Designing a minibinder against a Bacteroidota phospholipid-binding protein

The target is a phospholipid-binding protein of the PBP family from Bacteroidota, possibly a single domain of it. The binder is a helical miniprotein of 91 residues.

Target sequence: MPFFIFESMKNFKVTSTSLESQMSNRQVFNDFGLSGDNLSPELSLTGVPEGTGSFVIICHDADAPTPSGWWHWCAFNIPATCLEIEEGGTNLPNTVVETKNDFGSYGYGGACPPPGHGDHAYTFTVYAIKEAHLDLDKDTTPAMVMFMIKDSVLAKASLVSYFGR

Starting binder: QKNDREKKMKEFLKLFRKKMEEKFEKFLELLGEEGGGGEDLEELEADFKWALDMMMFRMKNAMDDGPPDDEDVYEFFQKKADRVLKMFFFR

Predicted starting complex, target first:
Amino acid sequence: MPFFIFESMKNFKVTSTSLESQMSNRQVFNDFGLSGDNLSPELSLTGVPEGTGSFVIICHDADAPTPSGWWHWCAFNIPATCLEIEEGGTNLPNTVVETKNDFGSYGYGGACPPPGHGDHAYTFTVYAIKEAHLDLDKDTTPAMVMFMIKDSVLAKASLVSYFGR
Amino acid sequence: QKNDREKKMKEFLKLFRKKMEEKFEKFLELLGEEGGGGEDLEELEADFKWALDMMMFRMKNAMDDGPPDDEDVYEFFQKKADRVLKMFFFR
Repeated sequence: MPFFIFESMKNFKVTSTSLESQMSNRQVFNDFGLSGDNLSPELSLTGVPEGTGSFVIICHDADAPTPSGWWHWCAFNIPATCLEIEEGGTNLPNTVVETKNDFGSYGYGGACPPPGHGDHAYTFTVYAIKEAHLDLDKDTTPAMVMFMIKDSVLAKASLVSYFGR
Repeated sequence: QKNDREKKMKEFLKLFRKKMEEKFEKFLELLGEEGGGGEDLEELEADFKWALDMMMFRMKNAMDDGPPDDEDVYEFFQKKADRVLKMFFFR
């Protein structure tokens, strides 16, 4: 068993002061009968693998009724030195690229599940990848970003928050 | 002008919403005639209303720049609408 791979998988962690099991109104969408704040959550990273060049963040709702679920957030080229991402992404440096989410806006779009569906699981995943820079633009889809990095991932960590209406 | 394009966009989106609601109501009638369960129809209706809201929102975002002046504005909007429909119902 490769010692390095085992250590990086066990040690890479994401925590958040914004995300709890039940999603707060701060991360909920701000339209369609929802009065959320539409703010990306604060994320803090520890145990970053040696050799990490950058991070990729994804928020995905696999419980949405579309064939691909709903991609709420995709951000990449987050520098390996950026270990704390503030709520609303206010401290992200200009090198970071935020793609279109499935609302068709760039950056984070908050939880917006169909009324009466019960809770959806909103999964926030941070990927530590070996590249310091992905030569992809903001119109690259989240699915294509994921495809392009699939052999580059050193570790990943996830948080799940639930929301329903 | 930019103002005229917004008016045409709003008119197109209003008509599109109405047509989609009519098609969905017809679809629900057909399912009800085949004995679909009430809970299944309620969930399907919720999914449709949600999908329609998301489609309208995404179309508005895709239409912000508008077509070149030499392209039919409504044909441009129809092409954008067709692509958004595929996102929700096809891959």

The site is built almost entirely from loops, with Trp70 contributed by a strand. It includes the aromatic Phe29, Phe32 and Phe103, proline-rich stretches around Pro65 and Pro114, and the charged Lys100 and Asp102. The binder meets it mainly with helix 2, supported by helix 3.

The structures and the changes in binding described here are all computed, and none is measured. Each trial mutates the best design so far, called the reference, and is compared with it.

Trial 1. The binder takes leucine in place of Phe57, glutamate in place of Asp65 and leucine in place of Val84, and predicted affinity is higher. On helix 2, Leu57 keeps the phenylalanine's packing against the target's Phe29, Phe32 and Phe103. Glu65 pairs with target Lys100, where the shorter aspartate had no steady partner, and binder Arg58 gains a salt bridge to Asp102 while losing contact with Asn101 and Gly104. Position 84 in helix 3 stays off the interface. The new charge pairs plausibly help, though no mutation is isolated. This variant becomes the reference.

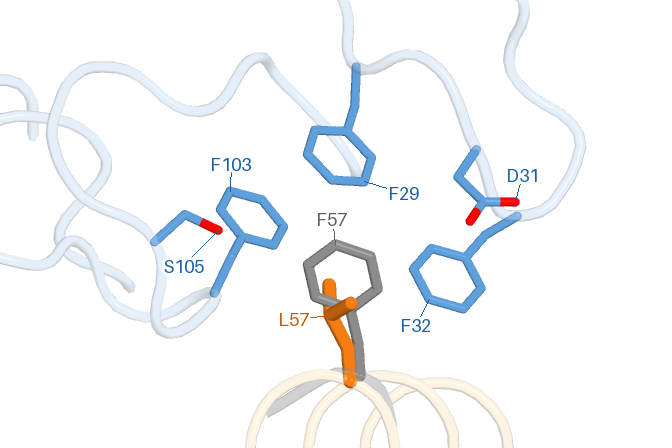
Leucine (orange) in place of Phe57 (gray), with target Phe29, Phe32, Phe103 and their neighbours in blue. Throughout, dashed lines are the polar contacts of just the one model drawn; the text goes by what most predictions agree on, which may be fewer bonds.

Trial 2. With valine in place of Ala46, the prediction is essentially unchanged. Alanine here on helix 2 only grazes the target's Pro114 and Pro115, and valine brushes these and His117 just as lightly. The added bulk apparently buries little, and the reference stands.

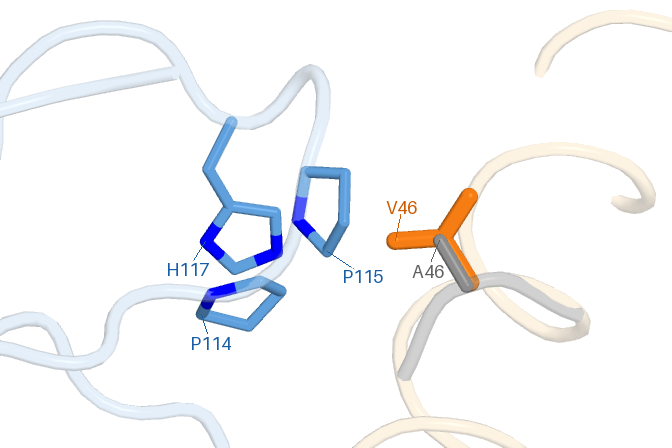
Valine in place of Ala46, with target Pro114, Pro115 and His117.

Trial 3. Isoleucine goes in place of Phe88, and the modelled interface deteriorates. The phenylalanine extends from helix 3 to lie against the target's Thr66 and Trp70, whereas isoleucine makes no lasting contact. A shorter, branched side chain seems a poor substitute for the flat ring, so Phe88 stays.

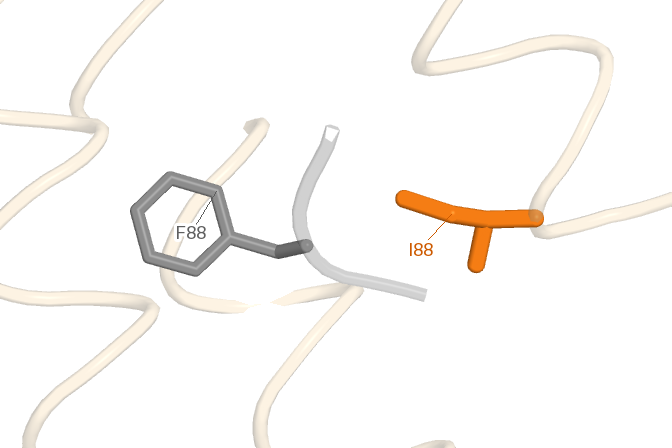
Isoleucine in place of Phe88, with the old binder laid onto the new pose and no target residue near enough to draw.

Trial 4. Histidine in place of Asn61, together with tyrosine in place of Phe90, comes out about level in the prediction. Asn61 hydrogen-bonds to the target's Ser105 and the backbone of Phe103; histidine gives up those bonds but rests against Gly104 and Ser105. In the binder's terminal loop, Tyr90 touches target Pro67 more lightly than phenylalanine did. Packing may make up for the lost hydrogen bonds, but neither mutation is kept.

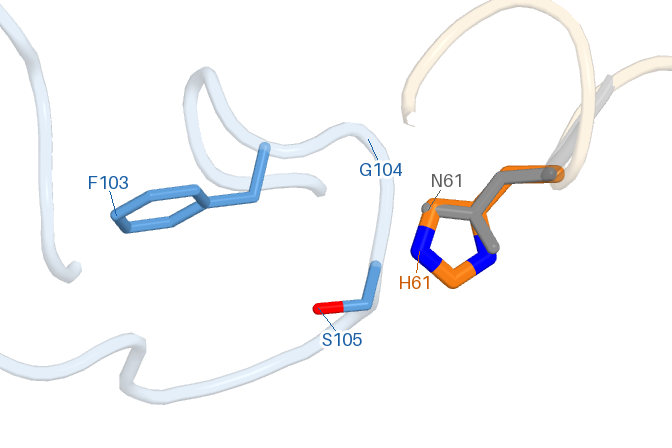
Histidine in place of Asn61, with target Phe103, Gly104 and Ser105.

Trial 5. Given glutamate in place of Met87, the binder is predicted to bind better. The methionine, on helix 3, packed against the target's Asp102, and glutamate now puts a negative charge near that carboxylate, which would normally be unfavorable. Binder Arg91 also settles against Pro67, which may contribute, but the contacts do not really explain the gain. Glu87 joins the reference.

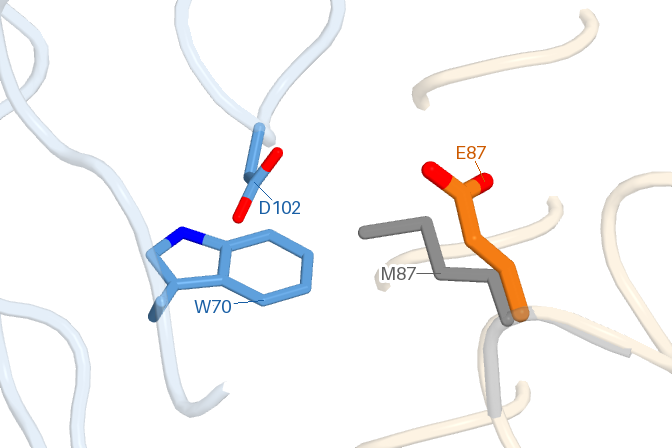
Glutamate in place of Met87, with target Trp70 and Asp102.

Trial 6. This variant has lysine in place of Glu29, tyrosine in place of Leu44 and isoleucine in place of Phe88, and it comes out behind in the prediction. Binder positions 29, in helix 1, and 44, in helix 2, have no steady target contact before or after. Ile88 loses the target's Trp70 and only skims Thr66, while Glu87 is no longer close to Asp102. Given trial 3, the missing ring is the likeliest cause. All three mutations are dropped.

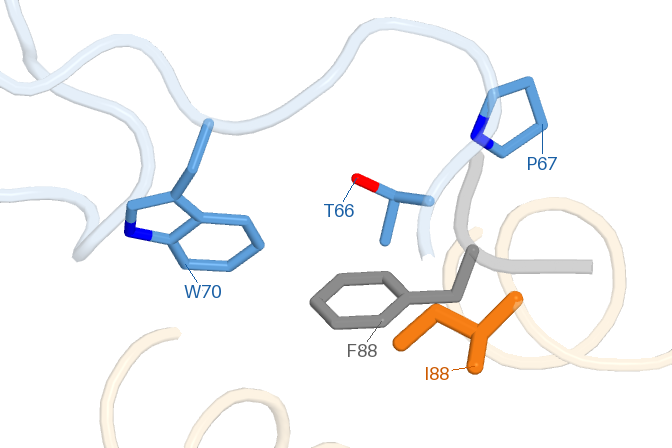
Isoleucine in place of Phe88, with target Thr66, Pro67 and Trp70.

Trial 7. With serine in place of Asp53 and phenylalanine in place of Leu57, predicted affinity is lower. Serine touches the target's Phe32 as aspartate did, and the restored Phe57 meets the same aromatic cluster as leucine. The losses lie further along helix 2, where Arg58 stops packing on target Asp102 and Asn61 on Gly104. The larger ring might shift the helix a little, but its effect cannot be separated from the serine's. The reference holds.

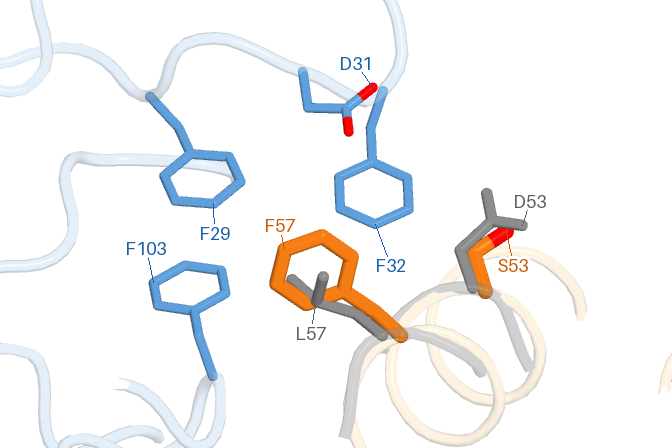
Phenylalanine in place of Leu57 and serine in place of Asp53, with target Phe29, Asp31, Phe32 and Phe103.

Trial 8. Helix 2 receives phenylalanine in place of Asp47, leucine in place of Trp50 and glutamine in place of Arg58, and the modelled interface deteriorates sharply. The binder can no longer be placed reliably, so only the old contacts are informative. Asp47 packed on the target's Pro65 and hydrogen-bonded to His117, and Arg58 held Asp102 and Phe103. Trp50 lay among Pro65, Thr66, Trp70 and Pro114 and hydrogen-bonded to the Cys112 backbone, which a leucine side chain cannot do. Removing these anchors together is probably too much, and the variant is discarded.

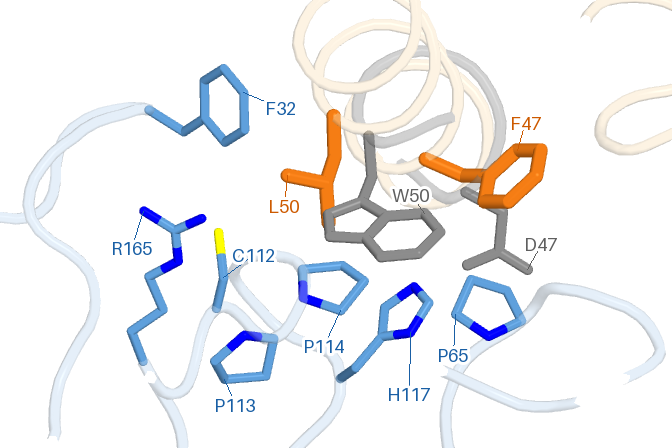
Leucine in place of Trp50 and phenylalanine in place of Asp47, with target residues including Pro65, Cys112, Pro114 and His117.

Trial 9. Carrying asparagine in place of Glu65 and valine in place of Glu87, the binder is predicted to bind much worse. Neutral Asn65 forfeits the salt bridge to the target's Lys100 and merely brushes Gly104 and Tyr106, while Val87 finds no steady partner. Binder Asn61 also loses Ser105, and Phe88 lifts off Thr66 and Trp70. Either substitution could be behind this wider loosening, and both glutamates remain in the reference.

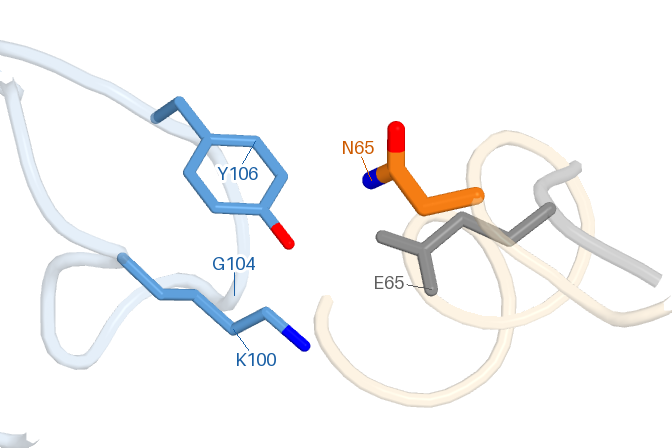
Asparagine in place of Glu65, with target Lys100, Gly104 and Tyr106.

Trial 10. Tyrosine is put in place of Asp53 and aspartate in place of Glu65, and the modelled interface improves. Where Asp53 reached only the target's Phe32, tyrosine spreads over Phe29, Asp31 and Phe32 and hydrogen-bonds to Asp31. Asp65 preserves the salt bridge with Lys100. Nearby binder residues adjust: Trp50 gains Phe32 and Ala64, Met54 trades Phe32 for Cys112, and Leu57 lets go of Phe29 and Phe32. A ring with a hydroxyl suits this aromatic patch with its acidic edge, so tyrosine is the likelier contributor, though it is not tested alone. Both mutations enter the reference.

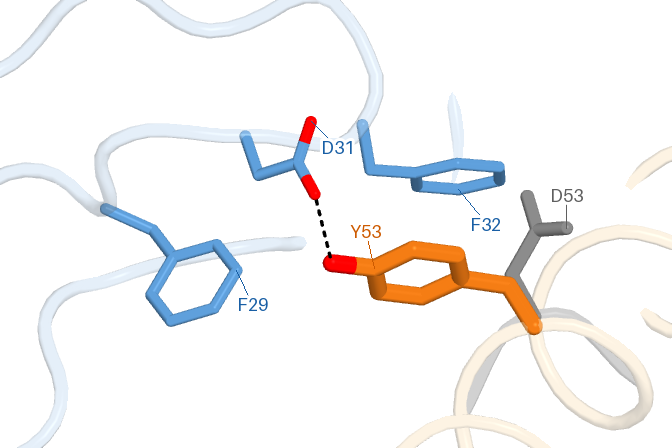
Tyrosine in place of Asp53, with target Phe29, Asp31 and Phe32.

Trial 11. With glutamine in place of Arg58 and leucine in place of Val73, the variant falls far behind in the prediction. Glutamine retains the hydrogen bond to the target's Asp102 backbone but loses arginine's salt bridge and its packing on Asp102 and Phe103. Position 73 in helix 3 is off the interface, yet Phe88 leaves target Thr66 and Trp70, and Arg91 leaves Pro67. The lost charge probably matters, and Leu73 may disturb how helix 3 sits. Neither is adopted.

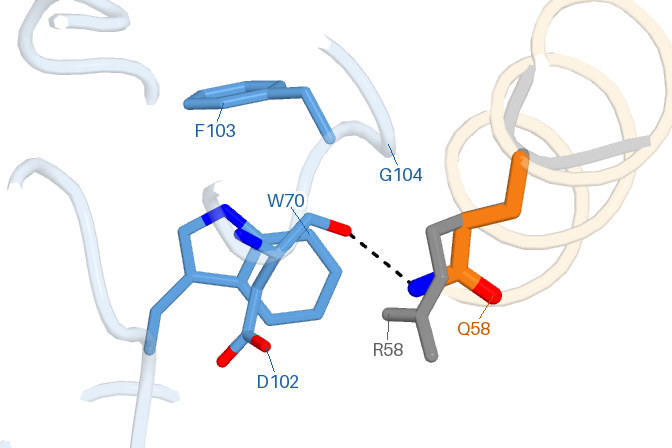
Glutamine in place of Arg58, with target Trp70, Asp102, Phe103 and Gly104.

Trial 12. Valine in place of Ala46 is combined with glutamine in place of Arg58, and predicted affinity drops. Val46 now packs properly against the target's Pro114 and Pro115, while Gln58 again keeps only the backbone hydrogen bond to Asp102. Since valine made no difference in trial 2, albeit on an earlier reference, suspicion falls on the loss of arginine. The reference is unchanged.

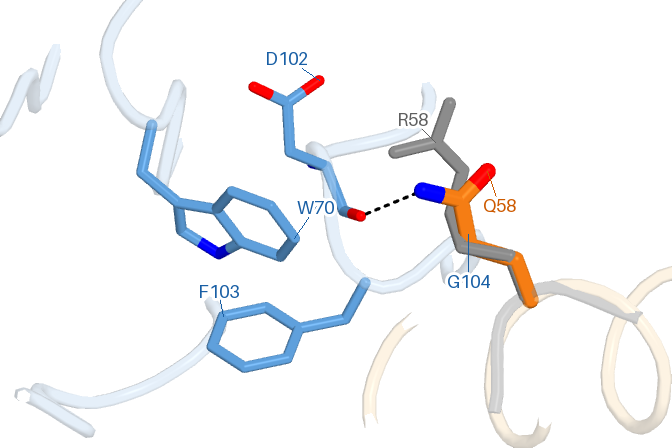
Glutamine in place of Arg58, shown beside target Trp70, Asp102, Phe103 and Gly104.

Trial 13. The mutations are histidine in place of Lys19, glutamate in place of Asp65 and isoleucine in place of Phe88, and the binder is predicted to bind worse. Position 19 in helix 1 makes no steady target contact, and either acid at 65 pairs with target Lys100. Ile88 reaches Trp70 this time but misses Thr66, again suggesting that it cannot cover what phenylalanine does. Nothing is carried forward.

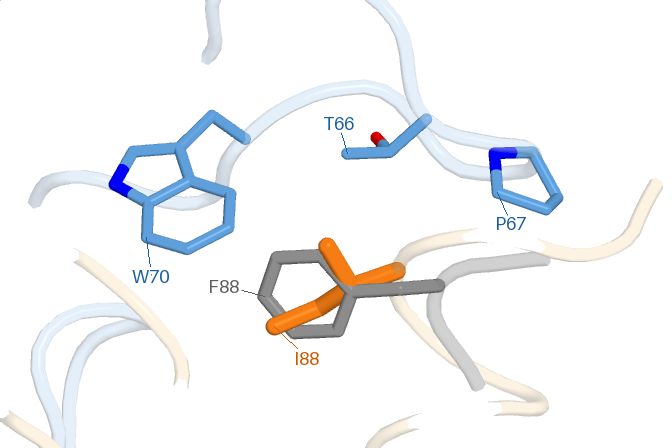
Isoleucine in place of Phe88, shown beside target Thr66, Pro67 and Trp70.

Trial 14. With glutamine in place of Arg58, glutamate in place of Asp65 and isoleucine in place of Phe88, predicted affinity is much lower. Gln58 keeps the backbone bond and packs on the target's Asp102 and Phe103, but has no charge for the salt bridge. Glu65 holds Lys100 and hydrogen-bonds to Tyr106, though it also approaches the acidic Asp139. Ile88 keeps Thr66 without Trp70, Leu57 regains Phe29, and Asn61 loses Ser105. The costs at binder positions 58 and 88 plausibly add up, and the reference stays.

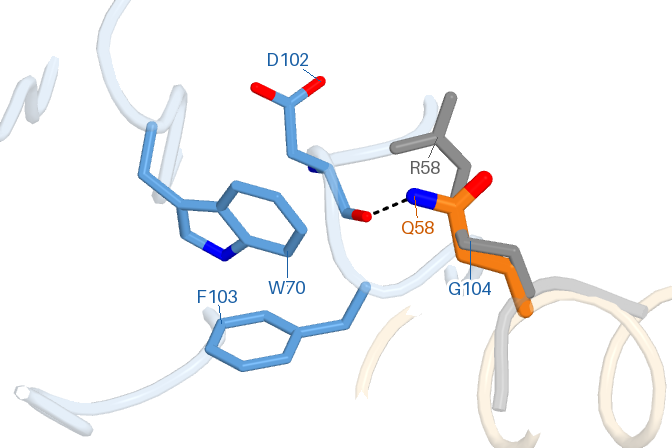
Glutamine in place of Arg58, drawn with target Trp70, Asp102, Phe103 and Gly104.

Trial 15. The binder takes aspartate in place of Met54, asparagine in place of Asp65 and tyrosine in place of Phe88, and comes out far behind in the prediction. No trustworthy bound arrangement emerges. Met54 sat against the target's Trp70, Phe103 and Cys112, a nonpolar setting where a carboxylate should be costly. Asn65 removes the charge facing Lys100, and Tyr88 adds a hydroxyl to the ring that met Thr66 and Trp70. Their separate effects are unknown, and all are set aside.

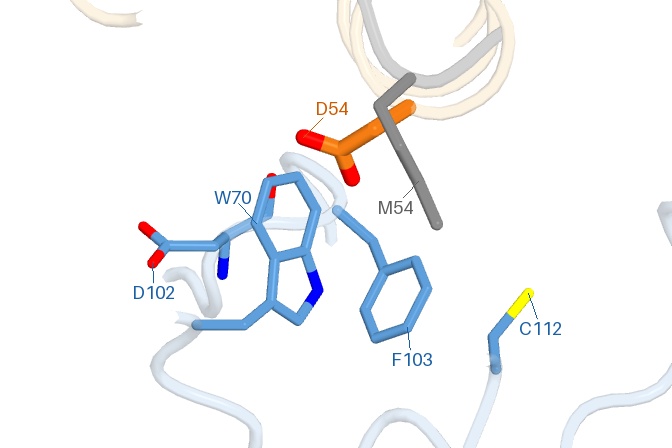
Aspartate in place of Met54, with the variant laid onto the earlier design's pose and target Trp70, Asp102, Phe103 and Cys112 drawn.

Trial 16. Tyrosine in place of Leu44 leaves the modelled interface about the same. Neither side chain at this helix 2 position engages the target steadily, which supports the view that it was a bystander in trial 6. Leu44 is retained.

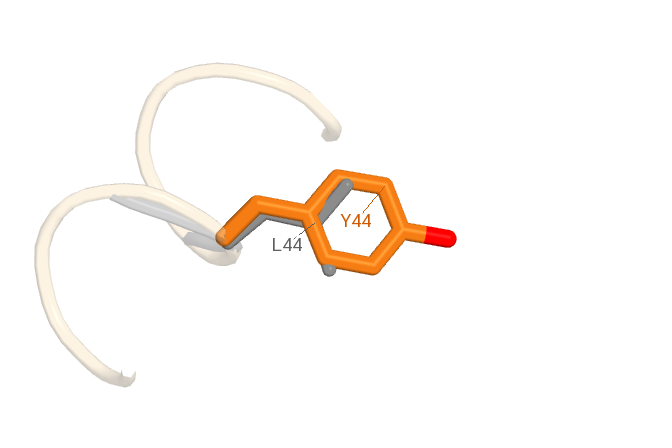
Tyrosine in place of Leu44, with no target residue near enough to draw.

The best design overall is the one from trial 10. It differs from the start by Tyr53, Leu57, Leu84 and Glu87, with position 65 back at aspartate. Its interface is modelled with confidence, and its predicted affinity is far higher than the starting binder's.

Final binder: QKNDREKKMKEFLKLFRKKMEEKFEKFLELLGEEGGGGEDLEELEADFKWALYMMMLRMKNAMDDGPPDDEDVYEFFQKKADRLLKEFFFR

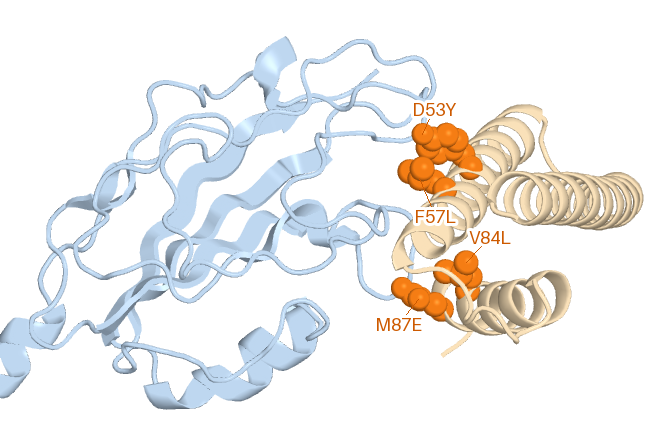
The final complex, with the target pale blue, the binder pale orange and side chains that differ from the start as orange spheres.

Against this target, the predictions favor a hydrophobic core on helix 2: tryptophan at binder position 50 among the target's prolines, methionine at 54 against Trp70, tyrosine at 53 over Phe29, Asp31 and Phe32, and leucine at 57 on Phe103. Around it they favor arginine at 58 for target Asp102 and an acid at 65 for Lys100, with Asp47 hydrogen-bonding to His117 and Asn61 to Ser105, although histidine at 61 seems tolerated. Most of these preferences are inferred from contacts and combined mutations. On helix 3 the evidence is more direct, favoring phenylalanine at 88 against Thr66 and Trp70 and, for unclear reasons, glutamate at 87.

The predictions argue against isoleucine at binder position 88 and against neutralizing 58 or 65, and probably against shrinking Trp50 or charging position 54. Extra bulk at 44 or 46 brings no predicted benefit.